Scientist: The target is a PemK/MazF family toxin of a type II toxin-antitoxin system from Actinomycetota.

Target sequence: MNRGDVYSIILPQNAGHEISGKRFAVILQSDAFLPRSVVIIAPTSQSARPIVLRPQIEIGGDITRVVLDQVRAVSIDRLKDHIGTIEVHEQWAIDDAIRALFGLN

Starting binder: SEFELDPEFQEELLEIAEDILENSPGDLDEKLAEMINEGFRLLLRRLAAGKVSPEAAIVQMEKIIPFFEEILEKYEERNS

Computed backbone of the complex, before any changes:
């Protein structure tokens, strides 16, 4: 399990507008800290509005968006199937979006 | 140093941990994930309020994880 890996995941329901249920998730945690019992992920959504915090990626030939404004910690047990790994240019887009999230541009 | 979790922030994180350990369902891994998520939300509110610089916030975000891991480890030791 490495940063940029894509897993299928079941996210818990909560009271807010956060993504829940069956999704894909991109691992954001550095390889130096893996494996852990809890991992940091960003969920994906095909219906997410296209904003700077939601870079586009491709999973299994399908276009989707990494929802970086909903980064969260999850138990590793919520990660089910390994789907693949994002491309380097997709990783660069995610890095740029993380910088934007903290106002570092 | 602005890159450390200040005592007030640490106290708020401890209150989050105590509440989740007492009241939240789920196993210890689910509780830890919930603690980290609440800690991240609190940090982002502090950033938005101007209480921490963007540069310090990134570093502090990484420190929140081991802070809660240590609390949970000590909790397990007392209850084993």
């Amino acid at each position: 399990m490495n940063r940029g890996d894509v897993y299928s995941i079941i996210l818990p329901q909560n009271a807010g507008h956060e993504i829940s249920g069956k999704r894909f998730a991109v691992i954001l945690q550095s390889d130096a800290f893996l494996p852990r019992s809890v991992v940091i992920i960003a969920p994906t959504s095909q219906s997410a509005r296209p904003i700077v915090l939601r870079p586009q990626i491709e999973i299994g030939g399908d276009i989707t968006r990494v929802v970086l404004d909903q980064v969260r910690a999850v138990s590793i047990d919520r990660l089910k199937d390994h789907i693949g790994t994002i491309e380097v240019h997709e990783q660069w887009a995610i890095d740029d979006a993380i910088r934007a999230l903290f106002g570092l541009n | 140093s602005e890159f450390e979790l200040d005592p007030e922030f640490q106290e708020e994180l401890l209150e989050i941990a105590e509440d989740i350990l007492e009241n939240s369902p789920g196993d210890l891994d689910e509780k830890l994930a919930e603690m980290i998520n609440e800690g991240f939300r609190l940090l982002l509110r502090r950033l938005a309020a101007g209480k921490v610089s963007p540069e310090a916030a990134i570093v502090q975000m990484e420190k929140i994880i081991p802070f809660f891991e240590e609390i949970l480890e000590k909790y397990e030791e007392r209850n084993s």

All structures and binding outcomes here are computed, not measured.

Would you expect the binder mutations I36→M/I58→F to loosen its hold on the target?

Colleague: Yes, the predicted hold loosens, so the starting design remains the running best. In helix 2, M36 keeps the target's A73 and adds V38. In helix 3, F58 keeps the target's F102 but trades L104 for I98. The rigid ring may fit this greasy patch less well, though either mutation could be responsible.

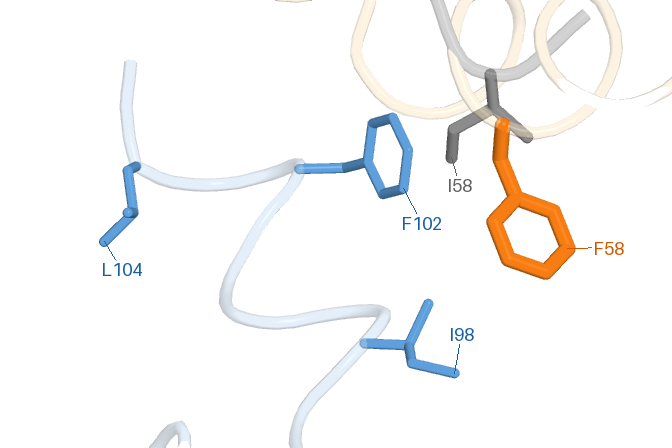
Binder mutation I58→F near target I98, F102 and L104, with the old side chain gray, the new one orange and target residues blue. In every panel, a dashed line is a polar contact in that particular model; the text follows the consensus of the predictions, so the two can differ.

Scientist: So if I introduce L47→S/A57→V, does predicted binding go down?

Colleague: No, it holds about steady, and neither is kept. Small, polar S47 in helix 2 gives up the target's F102, while V57 in helix 3 still touches it. Binder P54 also loses target L104. Perhaps the larger valine offsets these losses.

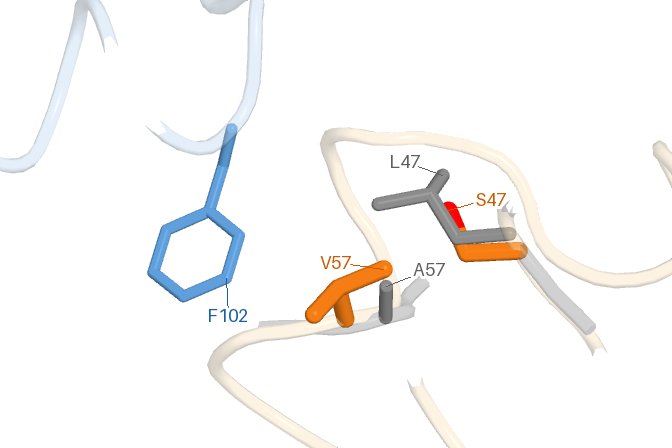
L47→S/A57→V beside target F102.

Scientist: Any predicted binding penalty from D29→L/E55→S?

Colleague: Yes, a penalty. Leucine at 29, in helix 2, removes a negative charge near the target's D77, but can only rest against S37, where aspartate made a hydrogen bond. In helix 3, S55 loses target L104. Those losses may outweigh any relief from repulsion.

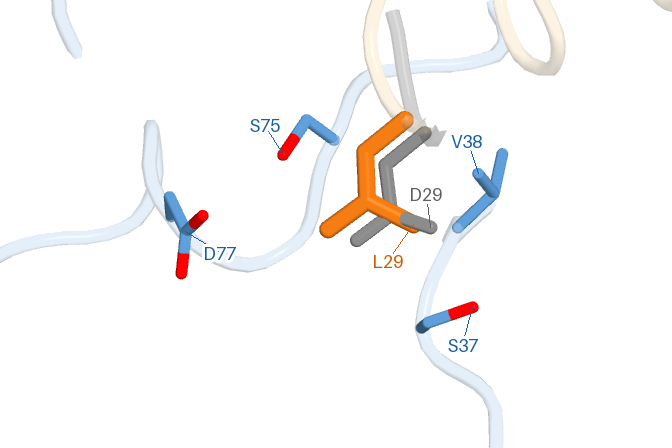
D29→L among target S37, V38, S75 and D77.

Scientist: Would you expect A33→F/I58→W to loosen the hold?

Colleague: Yes, drastically, and the prediction finds no reliable placement. Binder A33 in helix 2 nestles against the target's V38, A73 and V74, probably leaving no room for a ring. Tryptophan may also crowd the patch at target F102 and L104.

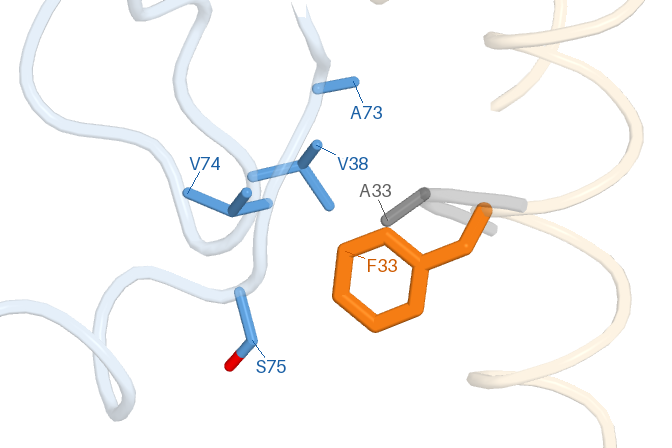
A33→F beside target V38, A73, V74 and S75.

Scientist: If I introduce F40→H/P54→G, does predicted binding drop?

Colleague: No, it goes up, making this the running best. Binder F40 lay against the target's I40, and P54 against L104. Now H40 only grazes I40, and G54 just brushes F102 and L104. Thinner contacts don't explain the gain.

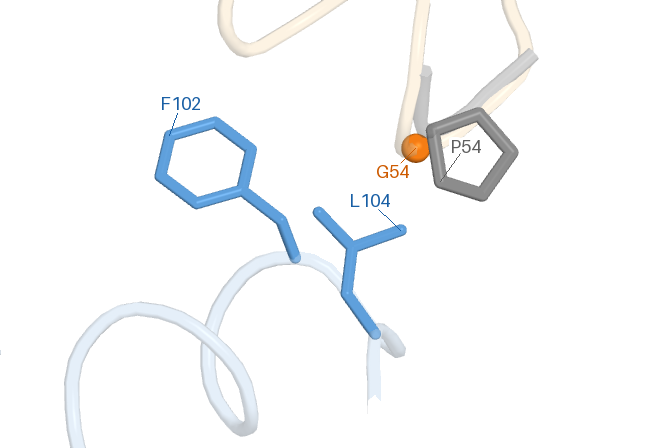
P54→G near target F102 and L104.

Scientist: Any predicted penalty from A33→G/H40→Y?

Colleague: Yes, a large one, with no dependable binding position. Glycine removes the methyl group facing the target's V38, A73 and V74, and tends to destabilize helices. Tyrosine adds bulk near target I40, but the similar phenylalanine was tolerated there, so I suspect the glycine.

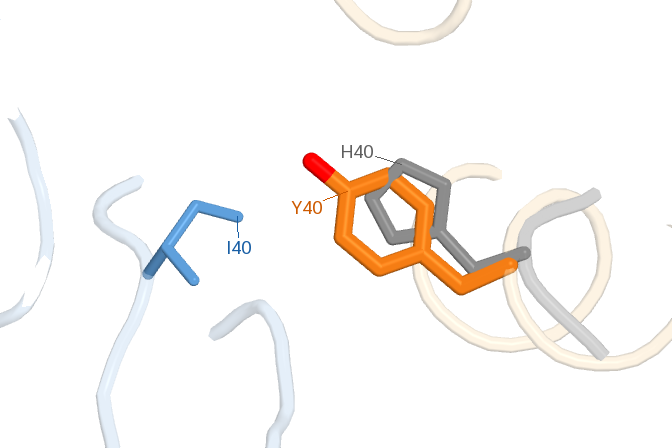
H40→Y near target I40, overlaid on the running best's pose.

Scientist: Should D29→E/E30→D loosen the hold?

Colleague: Yes, the modelled hold is far weaker. In helix 2, D30 keeps the salt bridge to the target's R78. The longer E29 shifts its hydrogen bond from target S37 to S75 and remains near the negative D77. The charges are unchanged, so reach probably matters.

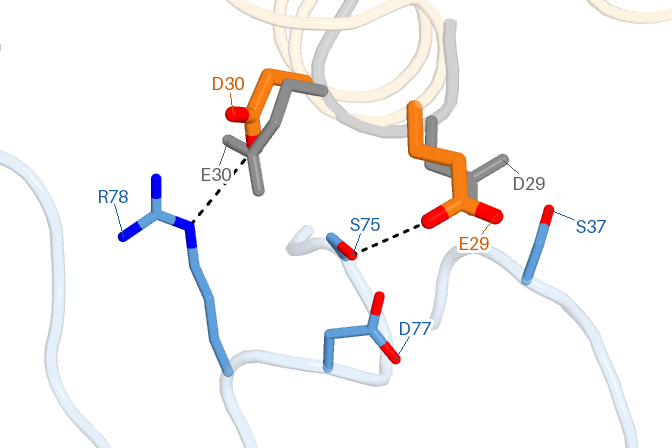
D29→E/E30→D with target S37, S75, D77 and R78.

Scientist: With L32→V/I58→S, does predicted binding go down?

Colleague: Yes, it drops steeply. V32 in helix 2 still meets the target's V38 and S58 still meets F102, but binder I65 loses target I40. Both replacements offer less hydrophobic surface, which plausibly weakens the packing.

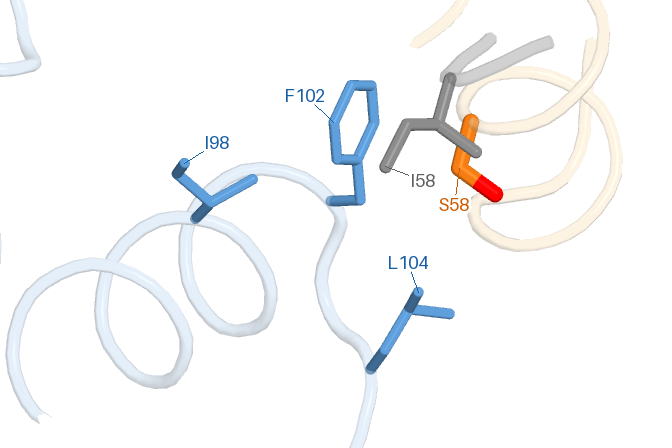
I58→S near target I98, F102 and L104.

Scientist: Any predicted penalty from D29→E/N37→H?

Colleague: Yes, a severe one, and the binder has no convincing placement. Its N37, in helix 2, touched the target's R72 and A73 and hydrogen-bonded to the A73 backbone. A histidine ring may not reproduce that geometry, though E29 could also contribute by disturbing the bond to target S37.

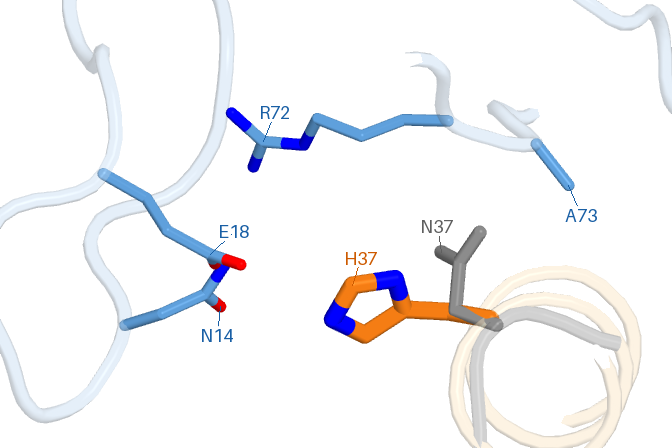
N37→H near target N14, E18, R72 and A73, overlaid on the running best's pose.

Scientist: Would you expect L44→M/Y75→W to loosen the hold?

Colleague: No, the predicted hold tightens, and both join the running best. In helix 2, L44 touched the target's F102, and the longer, flexible methionine reaches L101 too. Binder position 75 in helix 3 makes no lasting contact either way, so M44 is the likelier cause, though it isn't tested alone.

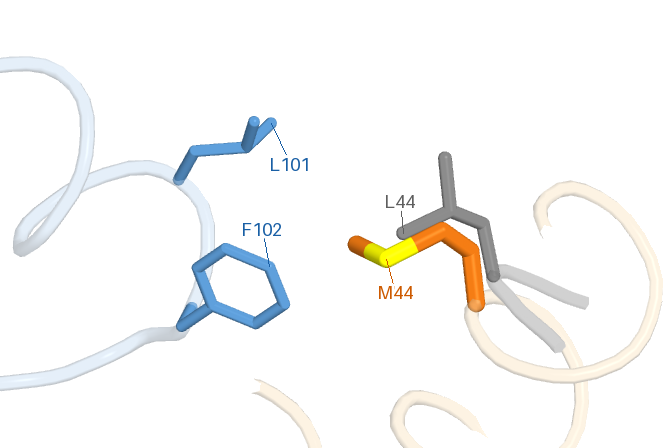
L44→M beside target L101 and F102.

Scientist: So if I introduce I58→M/M61→F, does predicted binding go down?

Colleague: No, it rises, and we carry both forward. In the previous running best, I58 touched only the target's F102, whereas M58 spans F102 and L104. Binder E55 regains L104 too. One turn along helix 3, F61 keeps the F102 contact, now with an aromatic ring. A flexible chain beside a ring may fill this patch better.

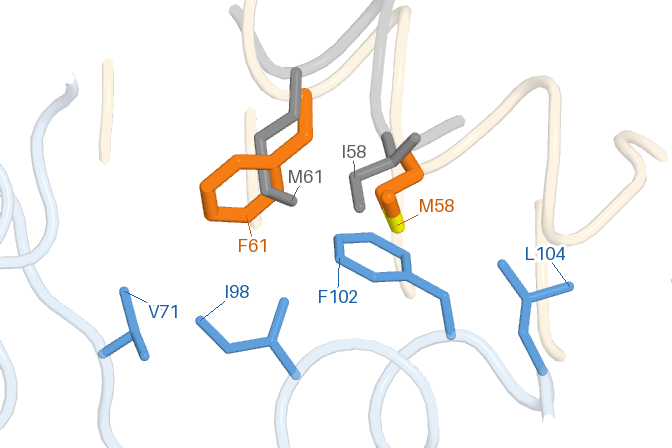
I58→M/M61→F among target V71, I98, F102 and L104.

Scientist: Any predicted penalty from N37→Q/E62→D?

Colleague: Yes, a heavy one, leaving the binding position uncertain. Glutamine keeps the amide, but its extra carbon may misplace the hydrogen bond to the target's A73 backbone. E62 in helix 3 hardly reached target F33, so I lean toward position 37 as the cause.

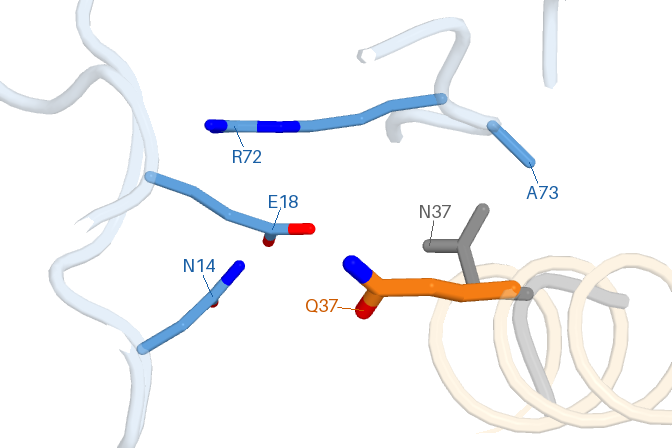
N37→Q near target N14, E18, R72 and A73, overlaid on the running best's pose.

Scientist: Would L47→I/E62→M loosen the hold?

Colleague: Yes, the computed hold loosens greatly. I47 still touches the target's F102, and M62 loses a faint contact with F33. Binder G54 gains a backbone hydrogen bond to F102, but M44 and A57 lose that residue and E55 loses L104. Isoleucine's branch near the backbone may shift the cluster, although 62 could matter too.

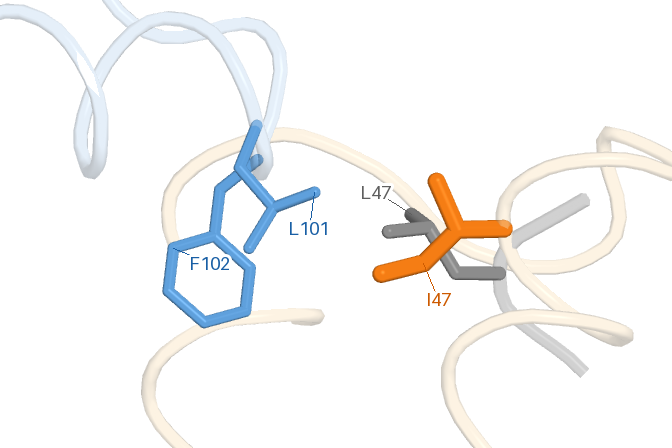
L47→I beside target L101 and F102.

Scientist: If I introduce A33→S/I36→L, does predicted binding fall?

Colleague: Yes, sharply. S33 keeps the target's A73 and V74 but loses V38, while L36 still meets A73. Binder D29 picks up V38, and I65 loses target I40. A hydroxyl may be unwelcome in this snug, nonpolar spot.

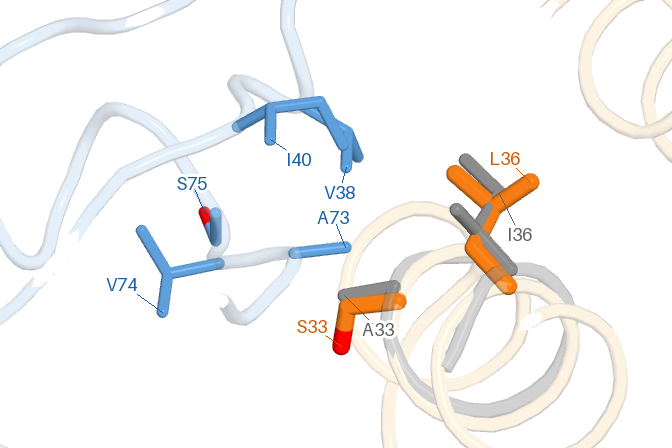
A33→S/I36→L with target V38, I40, A73, V74 and S75.

Scientist: Any predicted penalty from L32→M/I65→W?

Colleague: Yes, a penalty. M32 keeps the target's V38, and W65 in helix 3 spreads from I40 onto Q29, R36 and V38. Yet binder A33 loses V38, so the big ring may gain its contacts by nudging helix 2 aside.

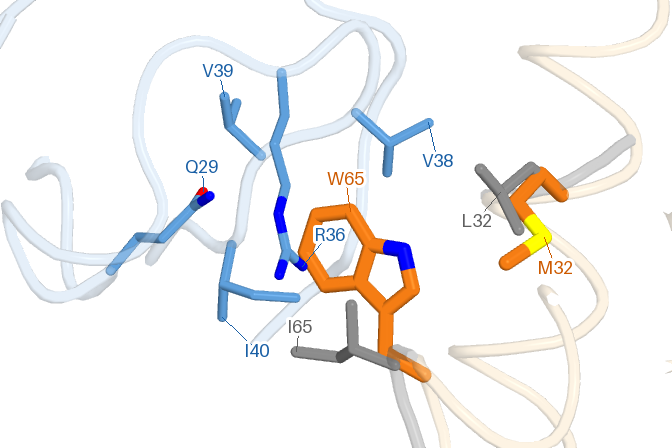
L32→M/I65→W among target Q29, R36, V38 and I40.

Scientist: Would you expect G54→A/I65→V to loosen the hold?

Colleague: Yes, the predicted hold is much looser. A54 settles against the target's F102, but binder E55 loses L104, and the shorter V65 only skims target I40 and R36. Both crowding at 54 and a gap at 65 are plausible.

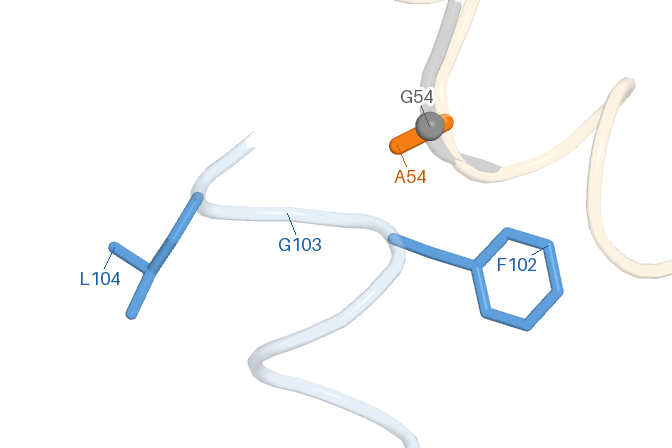
G54→A near target F102, G103 and L104.

Scientist: With L47→F/E69→D, does predicted binding go down?

Colleague: No, it stays roughly level, so the running best stands. F47 keeps the target's F102. The shorter D69 in helix 3 gives up the salt bridge to target R36 and touches P35. Binder E76 takes over that bridge, and L32 and L72 also meet R36, perhaps offsetting this and the loss of D29's bond to target S37 and A33's contact with V38.

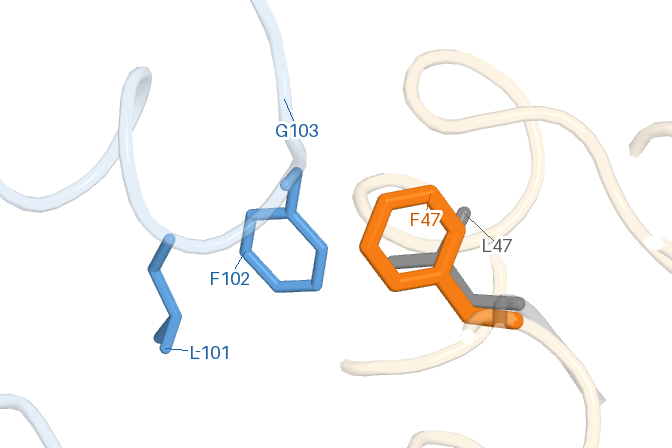
L47→F beside target L101, F102 and G103.

Scientist: Any predicted penalty from D29→E/L32→S?

Colleague: Yes, a large one. E29 again moves its hydrogen bond from the target's S37 to S75, still near D77. S32 scarcely reaches target V38, likely leaving that hydrophobic side chain poorly covered.

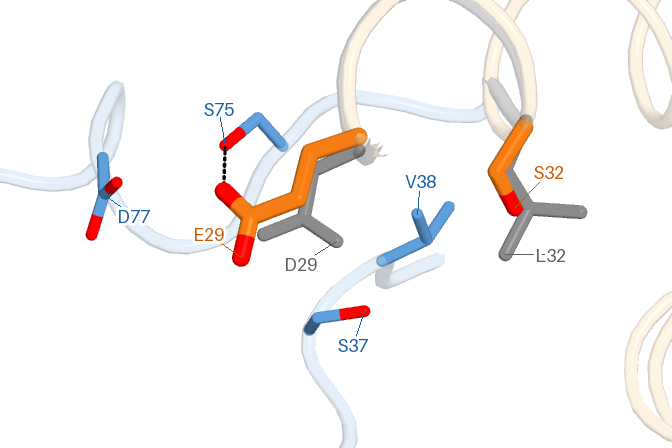
D29→E/L32→S with target S37, V38, S75 and D77.

Scientist: Which design comes out best overall?

Colleague: The one carrying F40→H/L44→M/P54→G/I58→M/M61→F/Y75→W, with a confidently modelled interface and far better predicted binding than the start.

Final binder: SEFELDPEFQEELLEIAEDILENSPGDLDEKLAEMINEGHRLLMRRLAAGKVSGEAAMVQFEKIIPFFEEILEKWEERNS

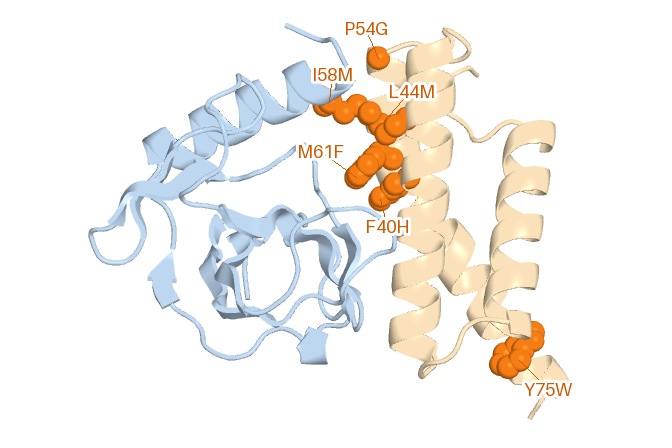
The final complex, with the target pale blue, the binder pale orange and side chains that differ from the start as orange spheres.

Scientist: What does this target want from a binder?

Colleague: Mutations came in pairs, so single-position preferences are inferences. Against the target's V38, A73 and V74, the predictions favor a close-fitting helix 2, with leucine at 32, alanine at 33, isoleucine at 36 and asparagine at 37 to bond with the A73 backbone. Around target L101, F102 and L104, they favor flexible methionines at binder 44 and 58, phenylalanine at 61 and glycine at 54. Position 47 is more forgiving, though the candidate with isoleucine there fares badly. Near target I40, they favor binder H40 and the medium-sized I65.

The favored polar contacts pair binder D29 with target S37, and binder E30, R41 and E69 with target R78, E18 and R36. The predictions argue against replacing A33 or N37, lengthening D29 to glutamate, shrinking 32 or 65, and putting a ring or serine at 58. Extra bulk alone does not reliably improve predicted binding.